Editing an antibody against a phage tail assembly protein

The target, a phage tail assembly protein or one domain of it: MKYILTKEYEFEGTKYTEVELNIDELTGKDVSAAKRVWAKSGNYSPLMASDSDFCIYLAAKSAKLPVEFMENLPAKDYCAIAQEVSNFLMG

The starting antibody Fv, with its heavy and light variable domains: VH: EVQLVQSGAEVKKPGESLRISCKGSGYFSLHQNMEWVRQMPGKGLEWMGDIYLYDSETNYSPSFQGHVTISADKSISTAYLQWSSLKASDTAMYYCARPELFDPSIFEYWGQGTLVTVSS VL: DIVMTQTPLSLPVTPGEPASISCKSSQSLFYELAGSSSLTWYLQKPGQSPQLLIYWASERASGVPDRFSGSGSGTDFTLKISRVEAEDVGVYYCQNGKGKPFTFGQGTKLEIK

In silico complex, binder last:
């Protein structure tokens, strides 16, 4: 899906107005890969699919962007993207 | 396409300084480490250290701490490995590697290697 | 530092036969929350740079044939090749992925006999 950013966002010299989230192409292997990285950072969530930070890792993976791209977004865009991934996993 | 291109082979004498390079091209993020790995002639792989390109934070293996300097120029996506005074025991193949995007312990891409020969 | 120990150090194999390489770590590489161990395998073919084979003990890297499989957890790991081919010749390394320094095993040289 295309997520339209609330404003122009610059990351590593490139300007973005939207983010292509390929969340419908995510597989169980992608979830497991994100879970492994999540475990290494010492994080824990009993319900990962509703954890906004975990969902942001999956969003970054689906977009093939570094997690820092997502972490530096305006808060409204960050939370909206996290919610899209959470809704996809739990819907 | 991601590629790591290292500087050419070097022949040096003990006591000389040397800096070798590893340039990343293709899709490349500054939010990734660049790794350095030594392989002595006929020996295995040894992790030397790495640098986080965004802020130049370095980590060294205890065996290499104080013996080499790792640095970077993020404007050209290049990492460096440097000796102030080479020894004959520094004769080795030196690889750079880049981790996969999310797990810095998994070395997905490797440079072609730089052979450093130190002899009198 | 986590010490990685490989056995055997030399492995002569007849083409078409299976091969098995052991790697043991001095500390557990297991992440309880992940349910798996951070252990990576590389192959260095003659005259080439190392290439990624297996990560997280059992996950094949892109383009790696399914005759390669990894198993094990905690401190004991195994790389298996179900049917060795001539192109599989080289030195296999395991690597600790739990913490820096990212130490390697000594290598196992696989040869055609």
């Amino acid at each position: 899906m295309k997520y339209i950013l609330t404003k122009e966002y610059e990351f590593e010299g490139t300007k973005y107005t939207e983010v292509e989230l390929n969340i419908d192409e995510l597989t169980g292997k992608d979830v497991s890969a994100a879970k492994r990285v999540w475990a290494k950072s010492g994080n824990y969530s009993p319900l990962m699919a509703s954890d906004s930070d975990f969902c942001i890792y999956l969003a970054a993976k689906s977009a093939k962007l570094p997690v820092e791209f997502m972490e530096n977004l305006p808060a409204k865009d960050y939370c909206a993207i996290a919610q899209e991934v959470s809704n996809f996993l739990m819907g | 396409e991601v590629q790591l291109v290292q500087s050419g082979a070097e022949v040096k004498k003990p006591g000389e300084s040397l800096r070798i390079s590893c340039k990343g091209s293709g899709y490349f993020s500054l939010h990734q480490n660049m790794e350095w790995v030594r392989q002595m002639p006929g020996k295995g792989l040894e992790w030397m250290g790495d640098i986080y390109l965004y802020d130049s934070e370095t980590n060294y293996s205890p065996s290499f701490q104080g013996h080499v300097t790792i640095s970077a120029d993020k404007s050209i996506s290049t990492a460096y490995l440097q000796w102030s005074s080479l020894k004959a025991s520094d004769t080795a193949m030196y690889y750079c590697a880049r981790p996969e995007l999310f797990d810095p312990s998994i070395f997905e891409y490797w440079g072609q290697g730089t052979l450093v020969t130190v002899s009198s | 530092d986590i010490v990685m120990t490989q056995t055997p150090l030399s492995l002569p194999v007849t083409p078409g036969e299976p091969a098995s390489i052991s790697c043991k770590s001095s500390q557990s590489l297991f992440y309880e929350l992940a349910g798996s161990s951070s252990l990576t395998w590389y192959l260095q073919k003659p005259g080439q740079s190392p290439q990624l084979l297996i990560y997280w003990a059992s996950e094949r890297a892109s383009g790696v044939p399914d005759r390669f499989s990894g198993s094990g957890s905690g401190t004991d790991f195994t790389l298996k090749i179900s049917r060795v081919e001539a192109e599989d010749v080289g030195v296999y390394y395991c690597q600790n992925g739990k913490g820096k320094p990212f130490t390697f095993g000594q290598g196992t040289k696989l040869e055609i006999k």

The site is largely helical. On the target, Arg36, Val37 and Lys40 lie in one helical stretch, Tyr57, Ala60 and Lys61 in another, and Phe11, Glu12, Tyr44, Leu65 and Pro66 in a strand and loops. Antibody residues are marked heavy or light and numbered sequentially along each chain. Every structure and outcome here is computed, and none has been checked by experiment. Each mutant is compared with the parent, the best design up to that point.

Q: What happens with light Ser36→Glu, in CDR-L1?

A: Predicted binding is essentially unchanged, and the parent stays. The serine only grazes target Arg36, while the glutamate lies against it and forms a salt bridge. Light Glu59 already pairs with that arginine, so a second acid may have little to add.

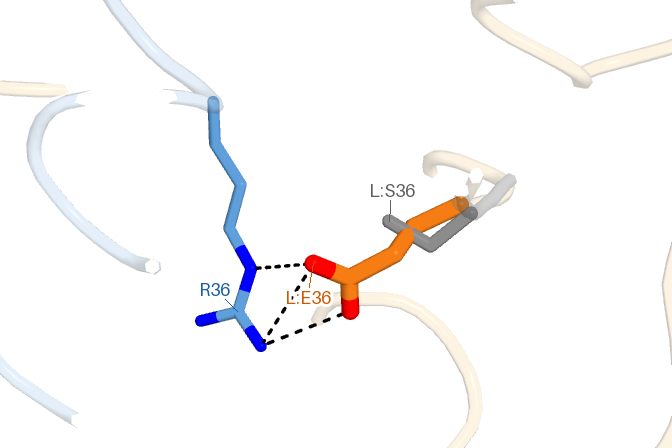
Light Ser36→Glu beside target Arg36, with the old side chain gray, the new one orange and target residues blue. Here and below, any dashes link polar atoms that lie close in one sampled model; the text goes by what most predictions agree on, which may be fewer bonds.

Q: How does light Ser38→Arg / Gly97→Asn, in CDR-L1 and CDR-L3, fare?

A: It scores far below the parent and is dropped. Both original residues hydrogen-bond to target Lys40, the glycine through its backbone. The mutant cannot be placed reliably on the target. A long, positive arginine beside a lysine is a plausible problem, but this pair does not separate the two edits.

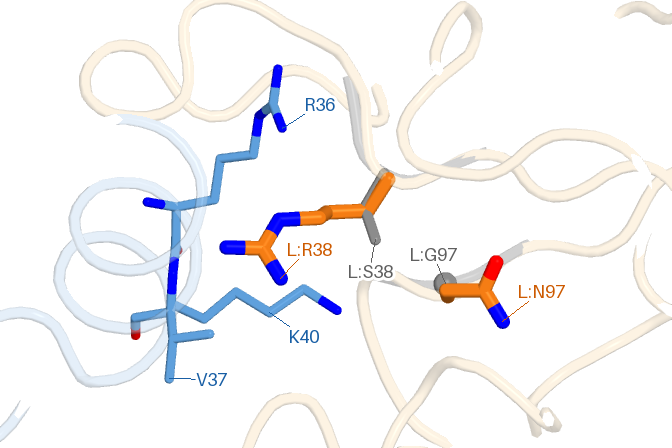
Light Ser38→Arg / Gly97→Asn laid onto the parent's pose, with target Arg36, Val37 and Lys40.

Q: And light Ser38→Gln alone?

A: Predicted binding is much weaker, so serine stays. Glutamine is uncharged and could in principle replace the serine's hydrogen bond to target Lys40, yet no dependable complex emerges. This suggests that the position has little room for a longer side chain.

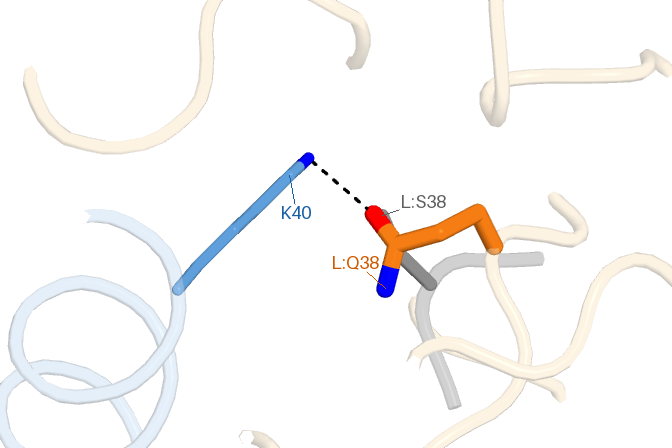
Light Ser38→Gln with target Lys40.

Q: What about heavy Phe102→Val / light Ser38→Gly, which pairs a CDR-H3 edit with one in CDR-L1?

A: This is a far poorer predicted binder, and neither edit is kept. In the parent, the heavy Phe102 ring rests against target Ala60 and Lys61, and light Ser38 bonds to target Lys40. Valine offers less nonpolar surface and glycine has no hydroxyl. The mutant's binding mode is uncertain, and either loss could be responsible.

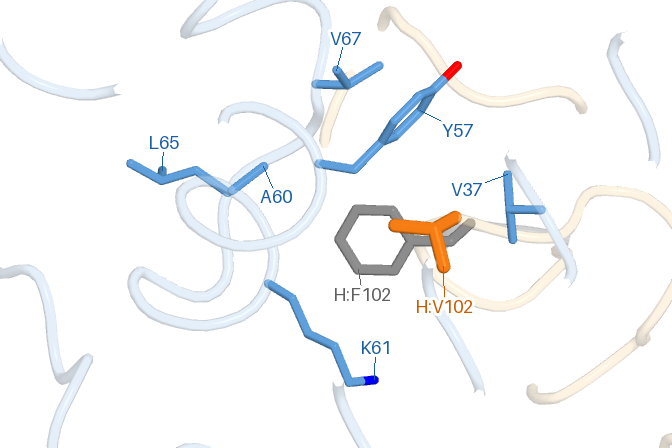
Heavy Phe102→Val with target Val37, Tyr57, Ala60, Lys61, Leu65 and Val67.

Q: What does light Trp56→Glu do in CDR-L2?

A: The mutant is predicted to bind worse and is set aside. Tryptophan lies against both Arg36 and Lys40 of the target, and a broad aromatic face suits such long, positive side chains. Glutamate makes a salt bridge to Arg36 but gives up Lys40, while light Glu59 loses its own hold on Arg36. A new contact between light Leu33 and target Met48 does not make up the difference. In effect, the design seems to swap one salt bridge for another at the cost of the ring.

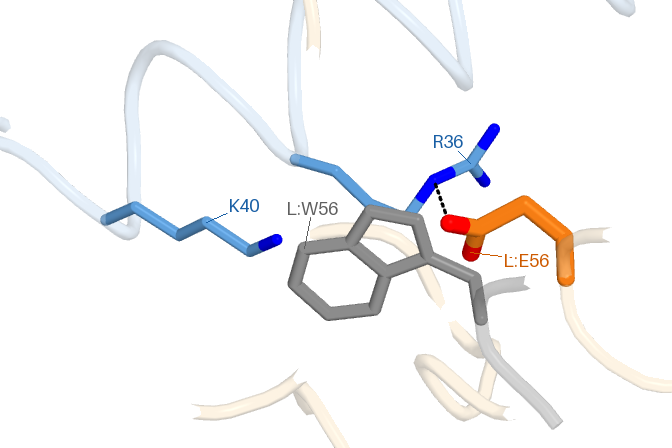
Light Trp56→Glu with target Arg36 and Lys40.

Q: Where does light Phe102→Tyr, in CDR-L3, leave the design?

A: It scores level with the parent and is not adopted. Neither ring makes a lasting contact with the target, so the added hydroxyl apparently has nothing there to gain or disturb.

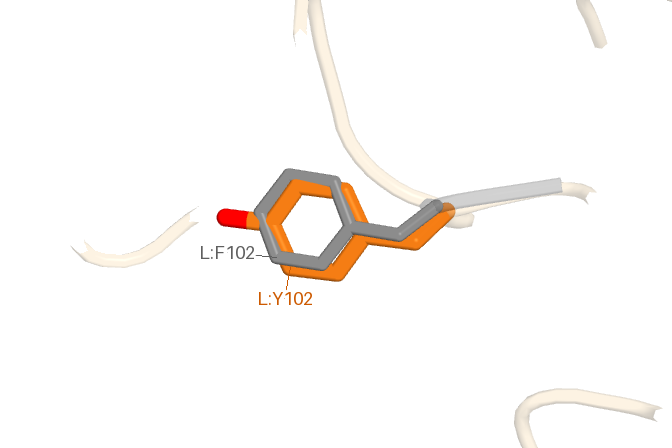
Light Phe102→Tyr, with no target residue near enough to be drawn.

Q: What follows from light Glu59→Lys, in CDR-L2?

A: The edit is predicted to be severely damaging, and glutamate is retained. The acid lies against target Arg36 and forms a salt bridge with it. With lysine, the prediction settles on no trustworthy arrangement, probably because an attraction has become a repulsion.

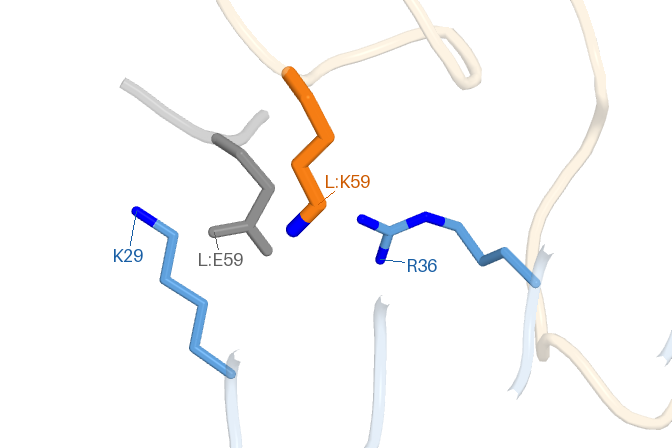
Light Glu59→Lys with target Lys29 and Arg36.

Q: How does light Tyr31→Ser, in CDR-L1, compare?

A: It falls far below the parent in predicted binding and is discarded. Tyrosine covers target Ala39 and Lys40, whereas the serine mutant has no well-defined position on the target. Serine still offers a hydroxyl, so the missing nonpolar bulk is the likelier cause.

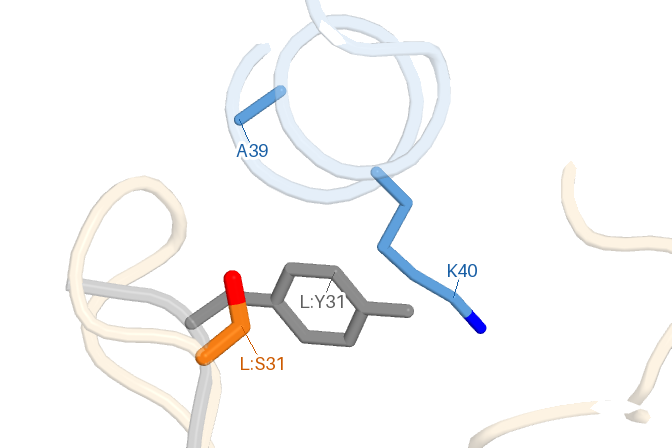
Light Tyr31→Ser with target Ala39 and Lys40.

Q: What comes of light Gly97→Gln, in CDR-L3?

A: The mutant is predicted to bind better and becomes the parent. Glutamine keeps the same backbone hydrogen bond to target Lys40, and the contacts that change are in CDR-H3. Heavy Phe102 leaves target Ala60 and gains Ala34 and Tyr57. Heavy Asp103 gives up its salt bridge with target Lys40 and settles against Val37. The benefit may be indirect, arising from a better seating of the heavy loop.

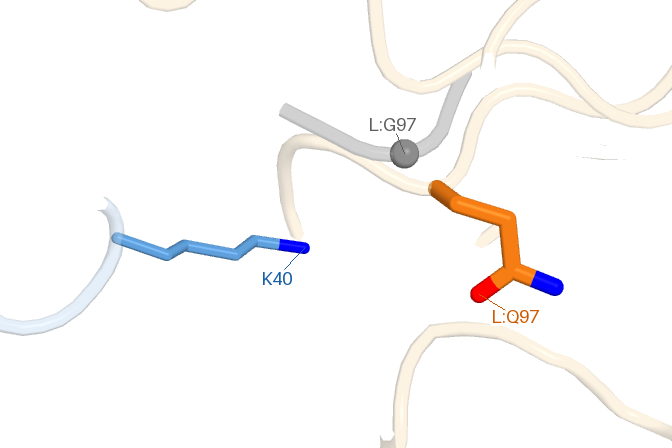
Light Gly97→Gln with target Lys40.

Q: With light Gln97 in place, what is the effect of heavy His31→Lys / light Trp56→Tyr, in CDR-H1 and CDR-L2?

A: Predicted binding is far weaker, and the parent stands. The histidine sits against target Phe11 and Glu68, and the tryptophan against target Arg36 and Lys40. Lysine might seem a good partner for Glu68, and tyrosine is still aromatic, yet the mutant docks in no convincing way. Losing one ring or shrinking the other could explain it, and we cannot say which.

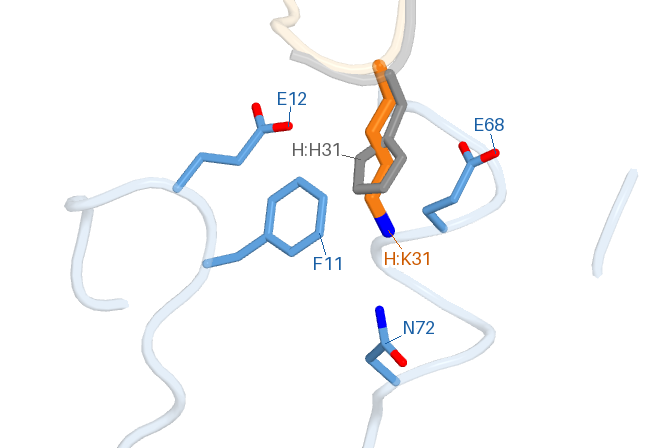
Heavy His31→Lys / light Trp56→Tyr laid onto the parent's pose, with target Phe11, Glu12, Glu68 and Asn72.

Q: What does heavy Phe102→Tyr do in CDR-H3?

A: It makes a poorer predicted binder and is not kept. Phenylalanine nestles among target Ala34, Val37, Tyr57, Lys61 and Val67, a largely nonpolar pocket. Tyrosine instead lies along target Ala60, Lys61, Lys64 and Leu65, hydrogen-bonding to the backbones of Ala60 and Leu65 and, through its own backbone, to Tyr57. Meanwhile heavy Leu101 loses target Lys64, Leu65 and Pro66. The hydroxyl appears to draw the ring out of its pocket, and the new hydrogen bonds do not repay the lost packing.

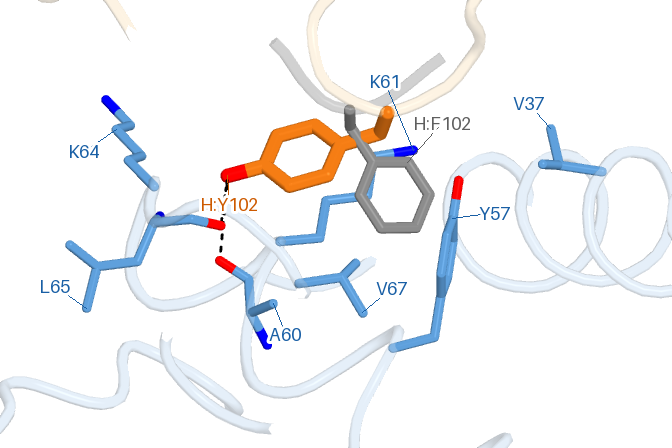
Heavy Phe102→Tyr with target Val37, Tyr57, Ala60, Lys61, Lys64, Leu65 and Val67.

Q: How does the design respond to light Ser38→Pro?

A: The edit is predicted to be tolerated, with no clear gain, so serine remains. Proline cannot make the hydrogen bond to target Lys40 and only brushes it, and heavy Leu101 loses target Lys64. That hydrogen bond therefore looks dispensable in this parent. Alongside the glutamine result, this suggests that compactness counts for more here than a hydroxyl.

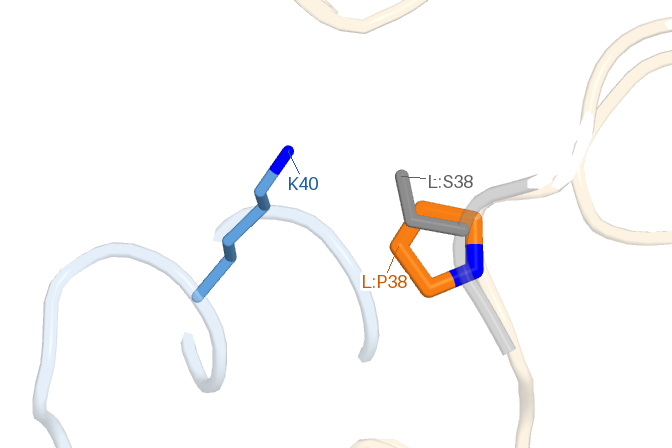
Light Ser38→Pro with target Lys40.

Q: What about heavy Ser105→Lys, in CDR-H3?

A: It scores far below the parent and is rejected. The serine hydrogen-bonds to target Lys40, while the lysine mutant yields no reliable complex. Crowding and like-charge repulsion beside Lys40 are both reasonable explanations.

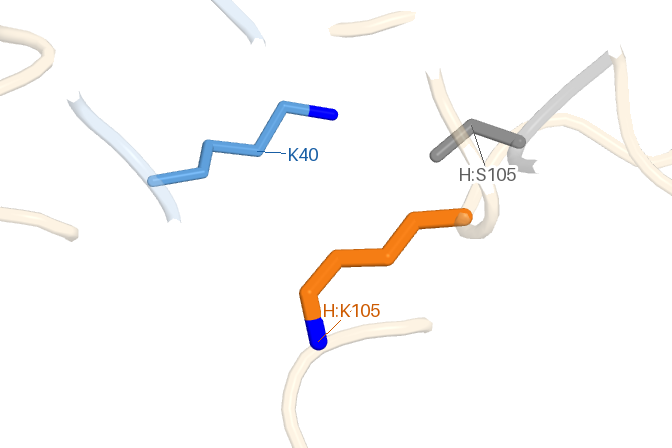
Heavy Ser105→Lys with target Lys40.

Q: What is the result of light Leu33→Asn / Lys98→Tyr, in CDR-L1 and CDR-L3?

A: The pair is predicted to be advantageous, and this mutant is the new parent. Asparagine rests against target Tyr44, as leucine did. Light Lys98 has no persistent target contact, and its tyrosine replacement only skims target Lys40. Heavy Ser105 loses its hydrogen bond to Lys40, and heavy Leu101 its contact with target Lys64. These contacts do not explain the gain. Removing a positive charge near a lysine-rich surface may help, but neither edit is tested alone.

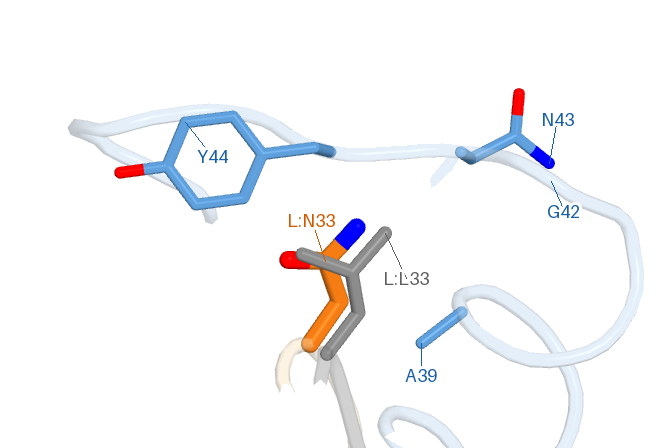
Light Leu33→Asn with target Ala39, Gly42, Asn43 and Tyr44.

Q: On this parent, how does heavy Phe102→Tyr / light Gly99→Glu fare?

A: It is predicted to bind much worse and is dropped. Tyrosine again trades the pocket for hydrogen bonds around target Tyr57, Ala60 and Leu65. Heavy Leu101 loses target Leu65, and light Asn33 loses target Tyr44. Light position 99, in CDR-L3, has no steady partner on the target as either glycine or glutamate. The tyrosine probably contributes, given its earlier result, though the glutamate could also disturb its own loop.

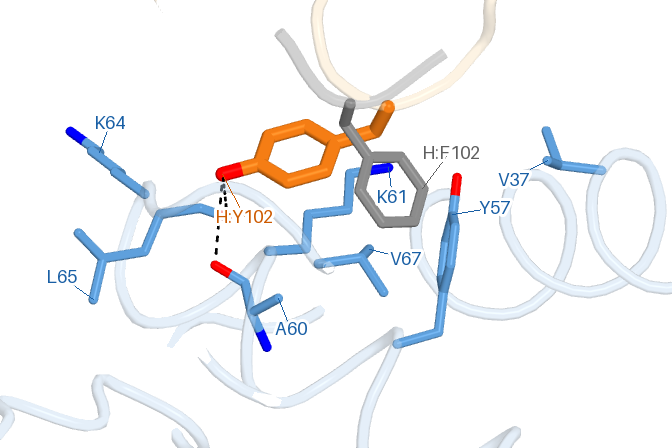
Heavy Phe102→Tyr with target Val37, Tyr57, Ala60, Lys61, Lys64, Leu65 and Val67.

Q: What happens with light Tyr31→Val?

A: Predicted binding holds about steady, and the parent keeps its tyrosine. Valine still lies against target Lys40, although light Ser38 loses its hydrogen bond to that residue. Compared with serine, valine suggests that nonpolar contact matters more here than a ring, with the caveat that the two are tested in different parents.

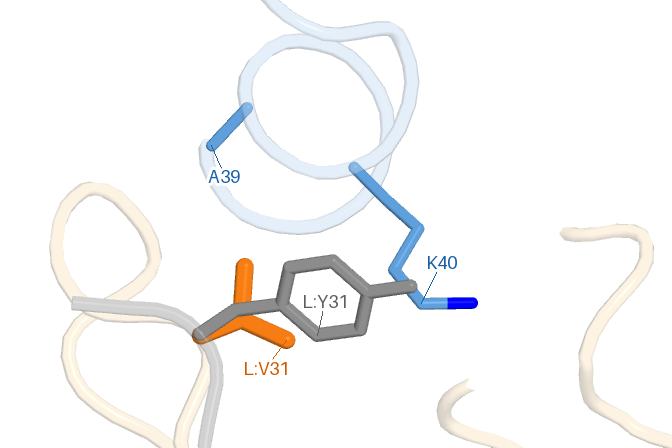
Light Tyr31→Val with target Ala39 and Lys40.

Q: And heavy Phe102→Tyr / light Ser38→Pro?

A: The combination is a much poorer predicted binder and is not carried forward. Tyrosine takes the same shifted position along target Ala60, Lys61, Lys64 and Leu65. Proline leans on target Lys40 without the serine's hydrogen bond. Heavy Leu101 loses target Leu65, while heavy Tyr27 gains target Pro66. The single edits make tyrosine the likelier culprit, but they come from an earlier parent, and proline may add to the cost here.

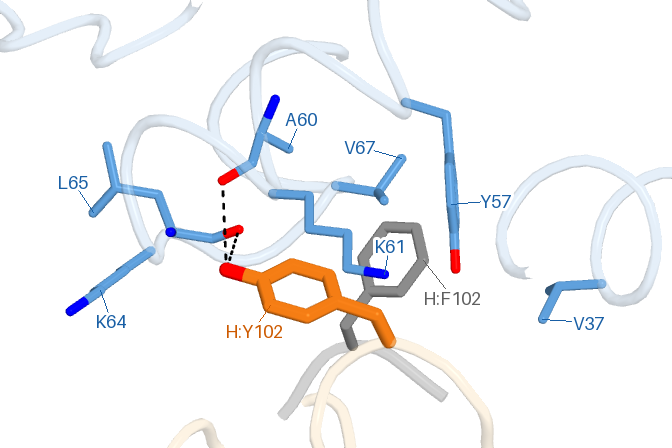
Heavy Phe102→Tyr with target Val37, Tyr57, Ala60, Lys61, Lys64, Leu65 and Val67.

The best design overall carries light Leu33→Asn / Gly97→Gln / Lys98→Tyr and an unchanged heavy chain. It is predicted to bind far better than the starting antibody, and its interface is modelled with confidence.

Its sequence: VH: EVQLVQSGAEVKKPGESLRISCKGSGYFSLHQNMEWVRQMPGKGLEWMGDIYLYDSETNYSPSFQGHVTISADKSISTAYLQWSSLKASDTAMYYCARPELFDPSIFEYWGQGTLVTVSS VL: DIVMTQTPLSLPVTPGEPASISCKSSQSLFYENAGSSSLTWYLQKPGQSPQLLIYWASERASGVPDRFSGSGSGTDFTLKISRVEAEDVGVYYCQNQYGKPFTFGQGTKLEIK

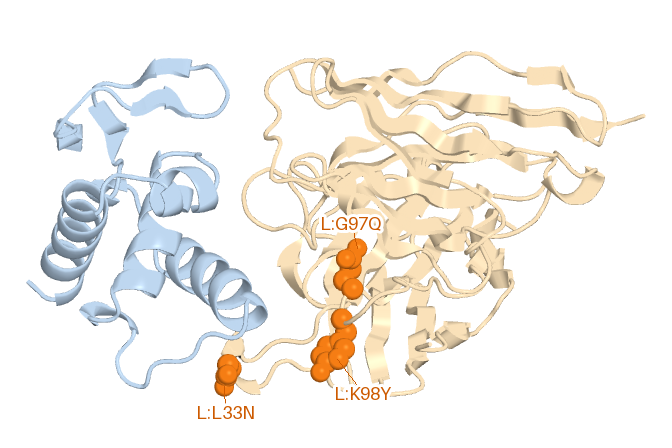
The whole final complex, with the target pale blue, the antibody pale orange and the side chains that differ from the start as orange spheres.

So what does this target want from a binder? At target Arg36 and Lys40, the predictions favor an acid at light 59, a broad aromatic side chain such as tryptophan at light 56, nonpolar bulk at light 31 and a compact residue at light 38. They favor glutamine over glycine at light 97, with its backbone bonded to Lys40, and light Asn33 and Tyr98 as a pair.

On the heavy side, they favor phenylalanine at 102 in the pocket formed by target Ala34, Val37, Tyr57, Lys61 and Val67, with heavy Leu101 against target Leu65 and Pro66. Heavy Ser29, Leu30 and His31 hold the edge at target Phe11, Glu12 and Glu68, though none is tested by itself.

The predictions argue against lysine at light 59 or heavy 105, a long side chain at light 38, serine at light 31 and a hydroxyl on the heavy 102 ring. In these models, a new salt bridge or hydrogen bond is a poor trade for well-seated packing.